Mutating a nanobody against ThiS

The target is the sulfur carrier protein ThiS from a Gemmatimonadaceae bacterium.

Target sequence: MMERAVSPDGVIPVVNGEERTVAAGSTIGDLLRELSVSADAVVVEHNREIVRDRTRLDSMVLATGDSVEIVHFVGGG

Starting nanobody, numbered sequentially rather than by an antibody scheme: QVQLVESGGGLVQVGGSLRLSCVVSGSVEDLLLMGWYRQAPGKRREMVADIFDTGVINYAGSVKGRFTISRDNAKKTSYLQMNNVKPEDTGVYYCRLYSDGDYWGQGTQVTVSS

Here is the predicted structure of the unmutated complex.
Amino acid sequence: MMERAVSPDGVIPVVNGEERTVAAGSTIGDLLRELSVSADAVVVEHNREIVRDRTRLDSMVLATGDSVEIVHFVGGG
Amino acid sequence: QVQLVESGGGLVQVGGSLRLSCVVSGSVEDLLLMGWYRQAPGKRREMVADIFDTGVINYAGSVKGRFTISRDNAKKTSYLQMNNVKPEDTGVYYCRLYSDGDYWGQGTQVTVSS
């Protein structure tokens, strides 16, 4: 079930439709850095709401089940 | 209502230049991501270029070095400068806006002739 995918030291957001384990306390900004994605080169939707102020990305803590869409017309680059 | 209107399409000789414009009318919060796509007859619509509100730009490999995208936020307009055009650039060019929604223009025809 869901708990088999969750480690005690991580959370599992759904990123572009795929589950991804990140460390507990990770922000959306941390996620983008792990993916080697510049916040300036994407638009982020968090739980179906566009994050218009990119400075908030470093304060938005991820939880298991959060939906994060990283939007770019050209896939990844 | 938000509308995107392309202009500047037409006939252009191989190796020539053409400039496309896309004007956004109506109320949108931010012009977060503006782009251009194209579709040749019998082919899928493909991305050509995009430009973020931050100024970051991406190009499809097939147009890199020949096309330039730019935007004028005060005029709510994006531009696609097409230089050194090739027959494979023929198609309908659509502008796209991602903002409070995902919006498309009606398209403008570009035909490259020899």
């Amino acid at each position: 079930m869901m708990e088999r995918a969750v480690s005690p030291d991580g959370v599992i957001p759904v990123v572009n439709g795929e589950e991804r384990t990140v460390a507990a306390g990770s922000t959306i900004g941390d996620l983008l850095r792990e993916l080697s994605v510049s916040a300036d080169a994407v638009v982020v939707e968090h739980n179906r709401e566009i994050v218009r102020d990119r400075t908030r990305l470093d304060s938005m803590v991820l939880a298991t089940g959060d939906s994060v869409e990283i939007v770019h017309f050209v896939g990844g680059g | 209502q938000v509308q995107l209107v392309e202009s500047g399409g037409g006939l252009v000789q191989v190796g020539g230049s053409l400039r496309l414009s896309c004007v956004v009318s109506g109320s949108v919060e931010d012009l977060l991501l503006m782009g251009w796509y194209r579709q040749a007859p019998g082919k899928r619509r493909e991305m050509v270029a995009d430009i973020f509100d931050t100024g970051v730009i991406n190009y499809a490999g097939s147009v890199k070095g020949r096309f330039t995208i730019s935007r004028d936020n005060a005029k709510k307009t994006s531009y696609l400068q097409m230089n050194n055009v090739k027959p494979e650039d023929t198609g309908v060019y659509y502008c796209r806006l991602y903002s409070d929604g995902d919006y498309w223009g009606q398209g403008t025809q570009v035909t490259v002739s020899s």

All structures and binding effects here come from computation, not from measurement.

1. What do E29Q and F52Y do to the starting design? In the binder's CDR1, Glu29 forms a salt bridge with target Arg52, while in CDR2, Phe52 rests against target Ala41, Val42, Val43 and His72. Result: The pair is predicted to be helpful and becomes the running best. Gln29 holds target Arg52 through a hydrogen bond instead. Tyr52 gives up target His72 but keeps the other three contacts and adds a hydrogen bond to the Ala41 backbone. That added bond may explain the gain, though neither mutation is tested alone.

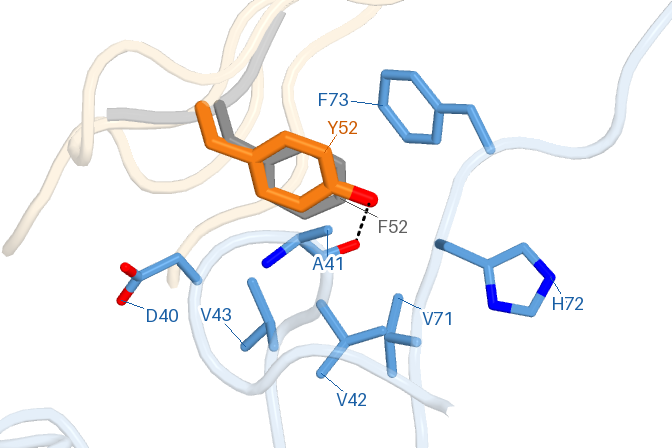
F52Y beside target Asp40 to Val43 and Val71 to Phe73, with the old side chain gray, the new one orange and target residues blue. These views use one predicted model apiece and draw its polar contacts as dashes; a bond that most other predictions lack is treated as absent in the text.

2. How does D100E, a longer acid in CDR3, fare? The binder's Asp100 only grazes target Ile50 and Arg52. Result: This mutation is predicted to be harmful and is dropped. Glu100 is just as loosely engaged with both residues, so the extra carbon may add flexibility without earning an interaction.

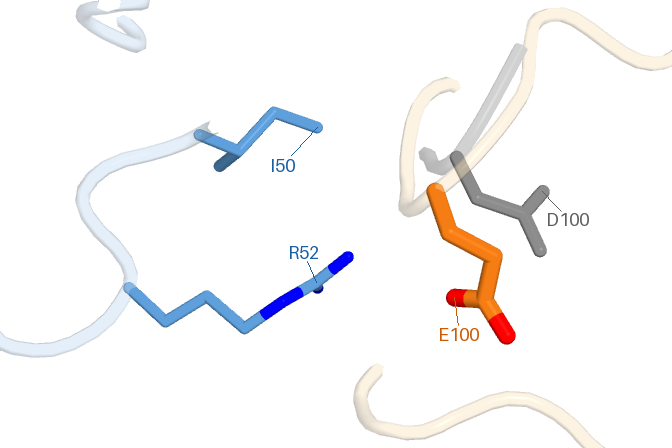
D100E near target Ile50 and Arg52.

3. What if D100E comes with V56Y and S99E? Binder Val56 lies against target Asp40 and Ala41, Ser99 brushes target Ile50, and Asp100 is still at the fringe. Result: The three together are predicted to be advantageous and are carried forward. Glu99 and Glu100 each form a salt bridge with target Arg52, Glu100 also leans on target Ile50, and Tyr56 keeps the valine's partners. Two acids plausibly suit the positive arginine. Since D100E alone was unfavorable, either its effect depends on its companions or they outweigh it.

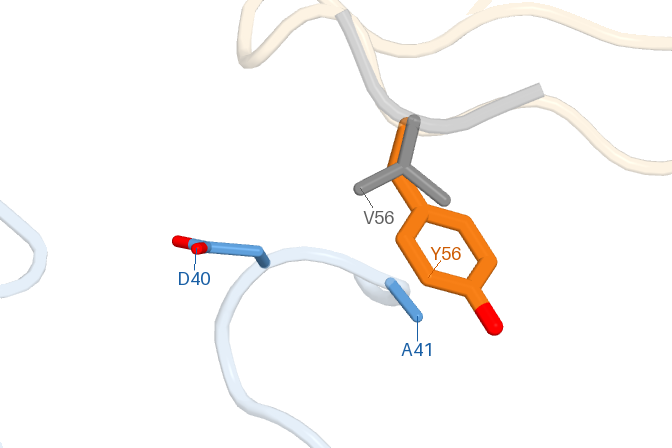
V56Y next to target Asp40 and Ala41.

4. What happens with L32F, D53R and Y56F? In the binder, Leu32 sits on target Val43 and Ile50, Asp53 forms a salt bridge with target Arg54, and Tyr56 covers target Asp40 and Ala41. Result: The variant is predicted to be severely damaging, and the running best stands. No reliable binding arrangement emerges, so new contacts cannot be read. An arginine facing target Arg54 would replace attraction with repulsion, and Phe32 may be too bulky, but the blame cannot be divided.

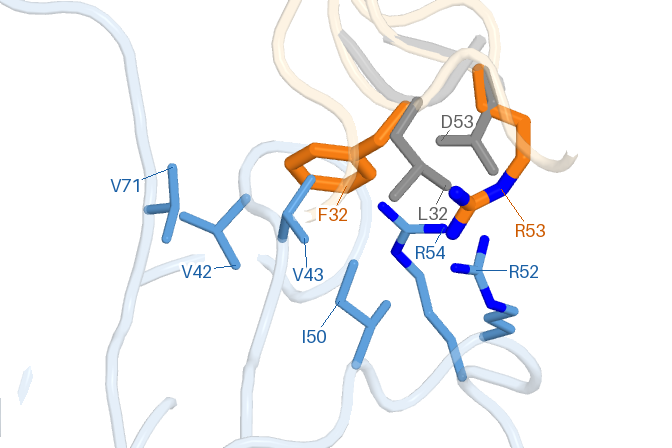
L32F and D53R overlaid on the earlier pose, with target Val42, Val43, Ile50, Arg52, Arg54 and Val71.

5. Does M34V make a difference? The binder's Met34, in CDR1, has only marginal contact with target Phe73. Result: Valine is predicted to be helpful here and joins the running best. It hardly reaches Phe73 either, and two interactions vanish elsewhere: the salt bridge from binder Asp30 to target Arg52, and the contact of binder Leu33 with target His72. The contacts do not explain this gain.

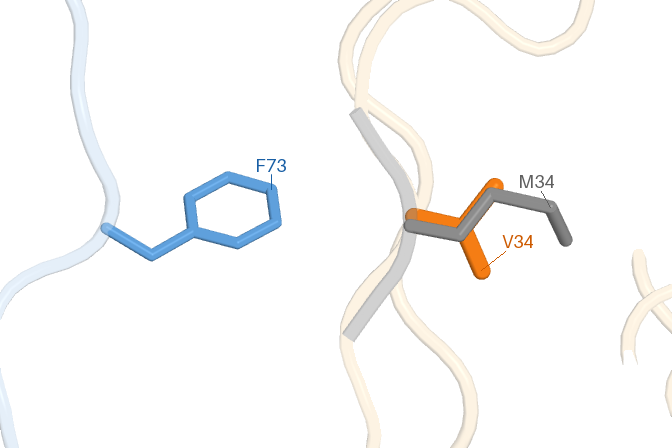
M34V near target Phe73.

6. How do L97M and Y98S affect CDR3? Binder Leu97 just skims target Phe73, whereas Tyr98 lies across target Val43, Glu45, Val71 and Phe73 and hydrogen bonds to that glutamate. Result: Predicted to be very harmful, the pair is discarded. The nanobody can no longer be placed on the target with confidence. Serine is much too small to cover the same hydrophobic patch, which makes Y98S the likelier cause, although L97M may contribute.

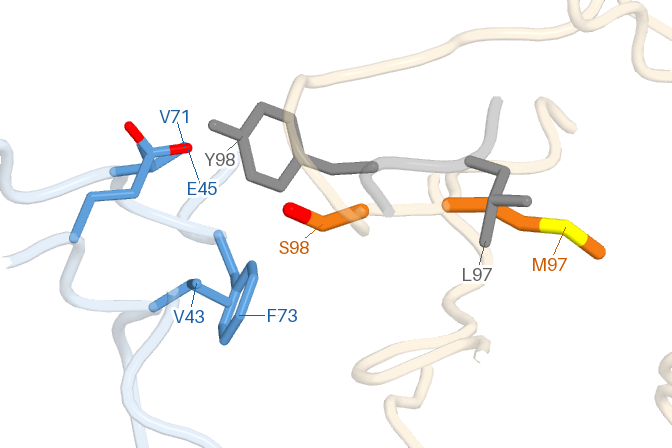
Y98S and L97M with target Val43, Glu45, Val71 and Phe73.

7. What comes of combining D50F, D53R and Y98F? Binder Asp50 touches target Phe73, Asp53 pairs with target Arg54, and Tyr98 supplies the hydrogen bond to target Glu45 along with its packing. Result: This combination is predicted to be highly damaging and is not kept. It yields no dependable model of the complex. A ring survives at binder position 98, but its hydroxyl is gone, the charge at 53 is reversed and position 50 is much bulkier. Any of these could be responsible.

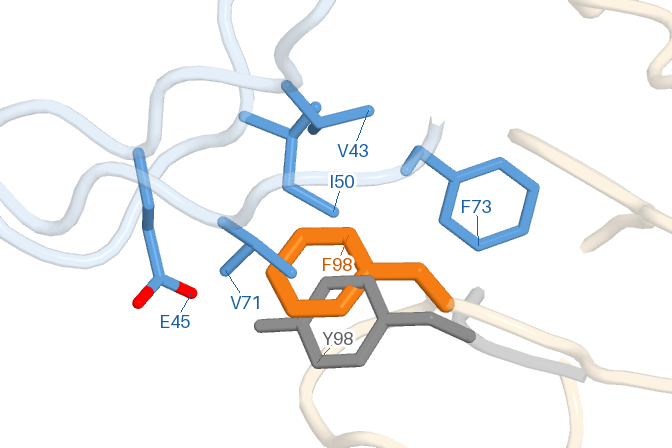
Y98F among target Val43, Glu45, Ile50, Val71 and Phe73.

8. Can L32M and Y98Q serve the same surface? The binder's Leu32 and Tyr98 share target Val43, with the leucine also reaching target Ile50 and the tyrosine target Glu45, Val71 and Phe73. Result: The two mutations are predicted to be strongly harmful, so neither stays. How this variant would sit is uncertain. Glutamine can form hydrogen bonds but lacks a broad aromatic face, and methionine is more flexible than leucine, so packing around Val43 may suffer twice.

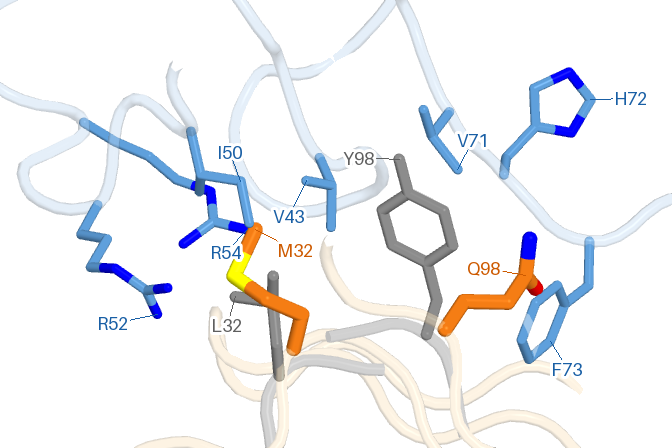
Y98Q and L32M overlaid on the earlier pose, with target Val43, Ile50, Arg52, Arg54 and Val71 to Phe73.

9. What does V34P do at a position already changed once? Binder Val34 makes only glancing contact with target Phe73. Result: Proline is predicted to be very damaging, and valine remains. There is no trustworthy bound structure to inspect. With so little direct contact at stake, the cause probably lies within the nanobody, since proline removes a backbone hydrogen bond donor and restricts the chain's shape.

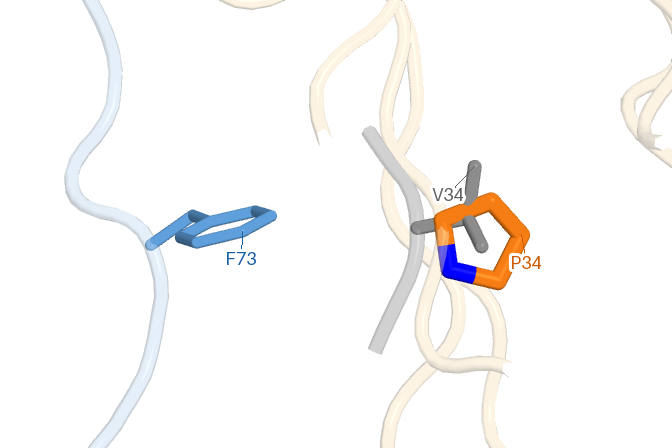
V34P overlaid on the earlier pose, near target Phe73.

10. How does the interface respond to L33M and Y52R? Binder Leu33 rests on target Phe73, and Tyr52 spans target Ala41, Val42 and Val43 while bonding to the Ala41 backbone. Result: The variant is predicted to be harmful by a wide margin and is set aside. Met33 extends its reach to target Val43, Val71 and His72. Arg52 in the binder keeps the backbone bond but loses both valines, and binder Tyr98 stops packing against target Glu45. This suggests that the methionine's extra contacts cannot make up for a well seated ring.

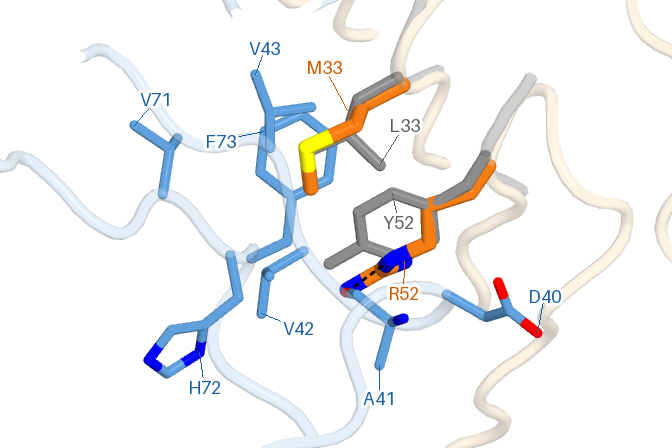
Y52R and L33M with target Asp40 to Val43 and Val71 to Phe73.

11. What follows from Q29Y and D30G in CDR1? Binder Gln29 lies against target Arg52 and hydrogen bonds to it, while Asp30 now scarcely meets that arginine. Result: These mutations are predicted to be advantageous, and both enter the running best. Tyr29 packs against the arginine without the hydrogen bond, and Gly30 has no consistent target contact. Aromatic rings often sit well on arginine, and glycine may let the loop adjust, but the two effects are not separated.

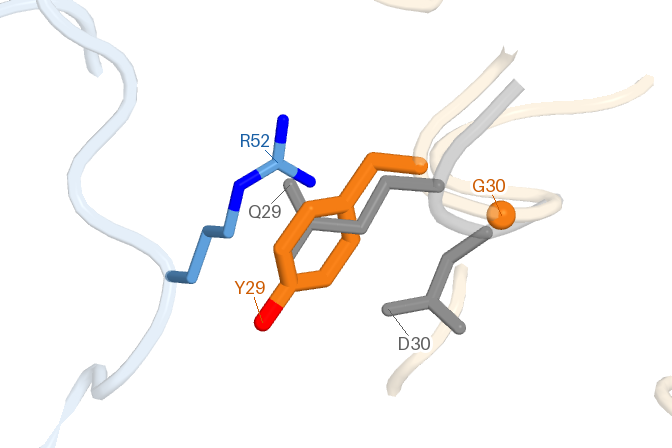
Q29Y and D30G beside target Arg52.

12. What if two tyrosines become aliphatic, through Y29L and Y56V? Binder Tyr29 contacts target Arg52, and Tyr56 contacts target Asp40 and Ala41. Result: The exchange is predicted to be heavily damaging, so both tyrosines stay. Leu29 finds no lasting partner, and Val56 merely brushes target Arg52. Binder Met47, Tyr52 and Tyr98 also lose their packing on target Gly75, Val43 and Glu45, respectively. Val56 reached Asp40 and Ala41 in the starting design, so this looks like a shift of the whole binder more than a side chain falling short.

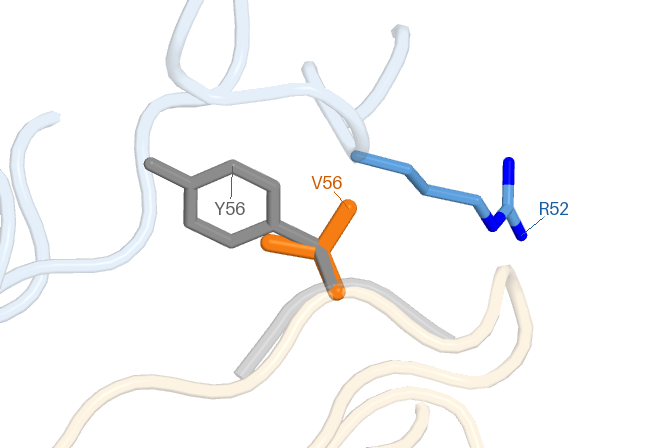
Y56V with target Arg52, the old binder overlaid on the new pose.

13. How does Y98R fare alone? The binder's Tyr98 covers target Val43, Val71 and Phe73 and bonds to target Glu45, an acid with which arginine could in principle pair. Result: The mutation is predicted to be severely harmful and is rejected. No convincing complex forms in the model. This variant isolates position 98 and suggests that a complementary charge is no substitute for a ring on this mostly hydrophobic patch.

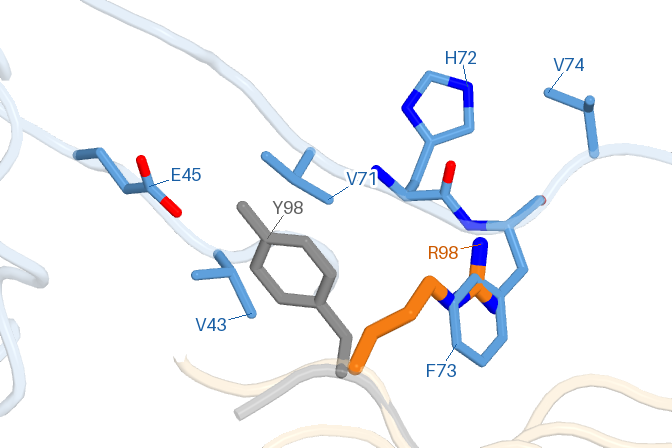
Y98R overlaid on the earlier pose, with target Val43, Glu45 and Val71 to Val74.

14. What do L33Y and D50R do around target Phe73? Binder Leu33 and Asp50 both lie against that ring. Result: Together they are predicted to be very damaging, leaving the running best unchanged. The binding mode is unresolved. Both replacements are larger and one reverses a charge, so crowding or altered electrostatics near Phe73 are reasonable guesses.

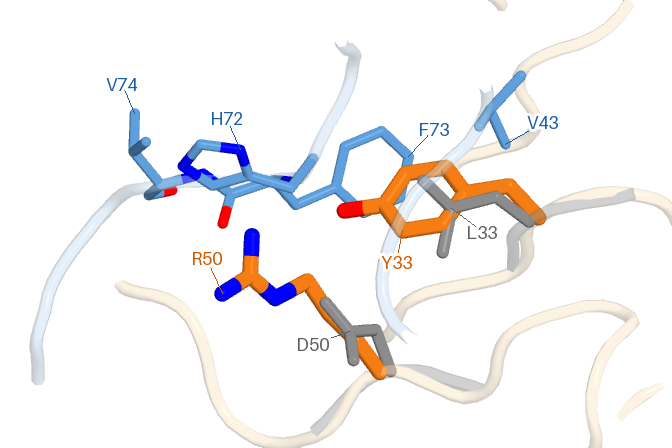
L33Y and D50R overlaid on the earlier pose, with target Val43, His72, Phe73 and Val74.

15. How do the more polar side chains of Y29H and L33Q compare? Binder Tyr29 leans on target Arg52, and Leu33 on target Phe73. Result: This variant is predicted to be highly harmful and goes no further. Its placement is too uncertain to assign contacts. Glutamine is probably a poorer partner for phenylalanine than leucine is, and histidine offers the arginine a smaller ring, though either mutation might dominate.

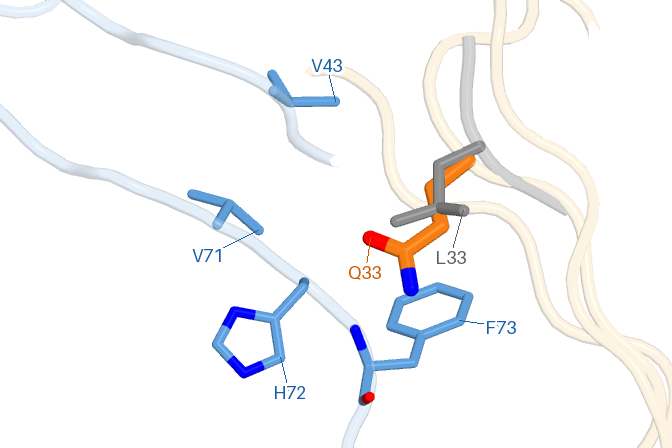
L33Q overlaid on the earlier pose, with target Val43, Val71, His72 and Phe73.

16. What happens when D53Y accompanies Y98R? Binder Asp53 makes the salt bridge to target Arg54, and Tyr98 sits on target Val43, Glu45, Val71 and Phe73. Result: The pair is predicted to be strongly damaging and is not adopted. No credible bound arrangement appears. Y98R was enough for a large loss by itself, so little can be learned about D53Y except that it offers no rescue.

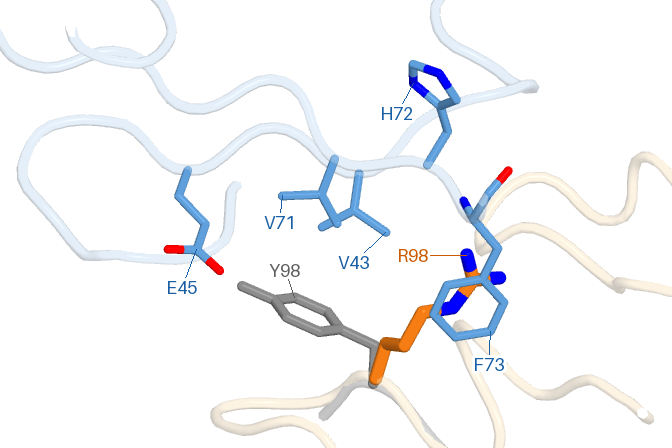
Y98R overlaid on the earlier pose, with target Val43, Glu45 and Val71 to Phe73.

17. What is the effect of L32P? The binder's Leu32 bridges target Val43 and Ile50. Result: The substitution is predicted to be very harmful, and leucine is retained. The model cannot settle on a way for the variant to bind. Proline would both shorten the hydrophobic reach and constrain CDR1, and either could account for the loss.

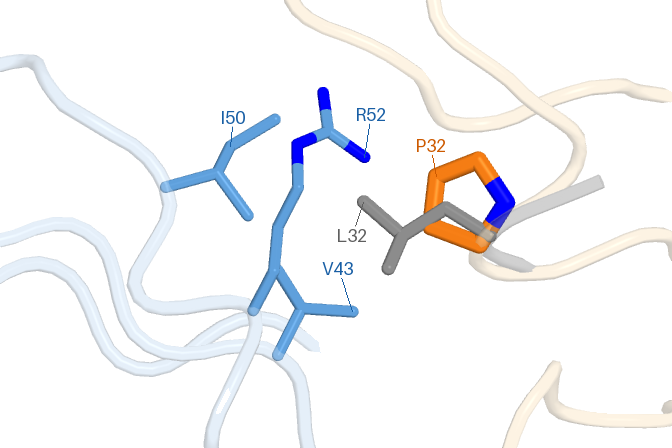
L32P overlaid on the earlier pose, with target Val43, Ile50 and Arg52.

18. And what does G35P do? Binder Gly35 has only faint contact with target Phe73. Result: Predicted to be severely damaging, this mutation is left out. It gives no reliable picture of the complex. Replacing the most flexible residue with the most constrained probably distorts the backbone that supports the neighboring binding residues.

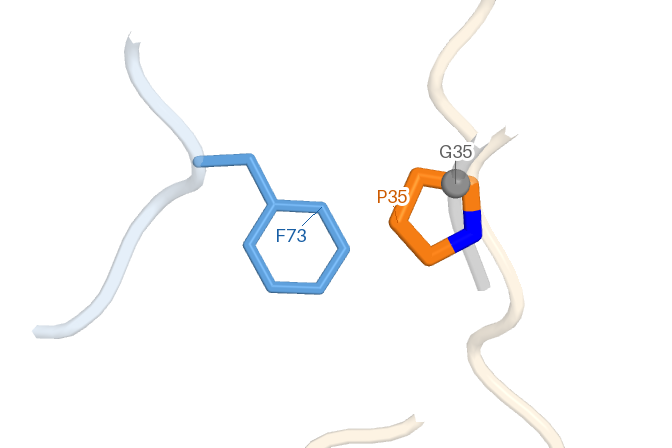
G35P overlaid on the earlier pose, near target Phe73.

The best design overall is variant 11, which is predicted to be far better than the start. It carries E29Y, D30G, M34V, F52Y, V56Y, S99E and D100E.

Final sequence: QVQLVESGGGLVQVGGSLRLSCVVSGSVYGLLLVGWYRQAPGKRREMVADIYDTGYINYAGSVKGRFTISRDNAKKTSYLQMNNVKPEDTGVYYCRLYEEGDYWGQGTQVTVSS

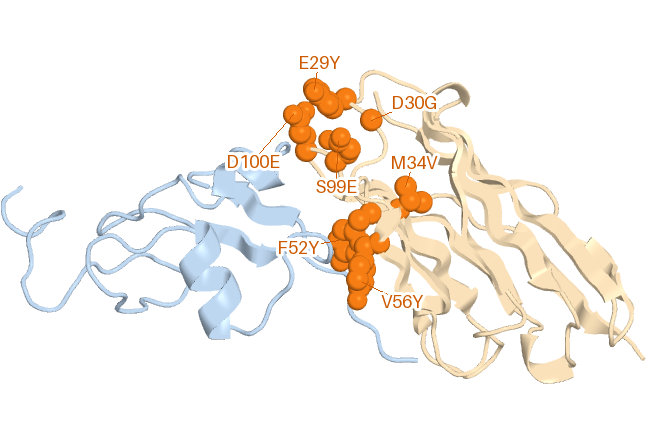
The whole final complex, with the target pale blue, the binder pale orange and side chains that differ from the start as orange spheres.

So what does ThiS want from a binder? The predictions favor covering its hydrophobic patch of Val43, Ile50, Val71 and Phe73 with leucines at binder positions 32 and 33 and a tyrosine at 98, which also hydrogen bonds to target Glu45. Binder Asp50 and Arg96 flank target Phe73, and framework Met47 meets target Gly75. Along target Asp40 to Val43, the favored design uses Tyr52 and Tyr56 for packing, with Tyr52 and Thr54 bonding to the target's backbone. The target's arginines are matched with acids: binder Asp53 for Arg54, and binder Glu99 and Glu100, joined by the ring of Tyr29, for Arg52.

The predictions also favor valine over methionine at binder position 34, and they disfavor proline at 32, 34 or 35 and arginine at 98. Every other variant that replaces binder Leu32, Leu33, Asp50, Asp53 or Tyr98, or removes the tyrosine at 29, 52 or 56, also fares much worse. Those mutations come in combinations, however, so the case against each one is less certain.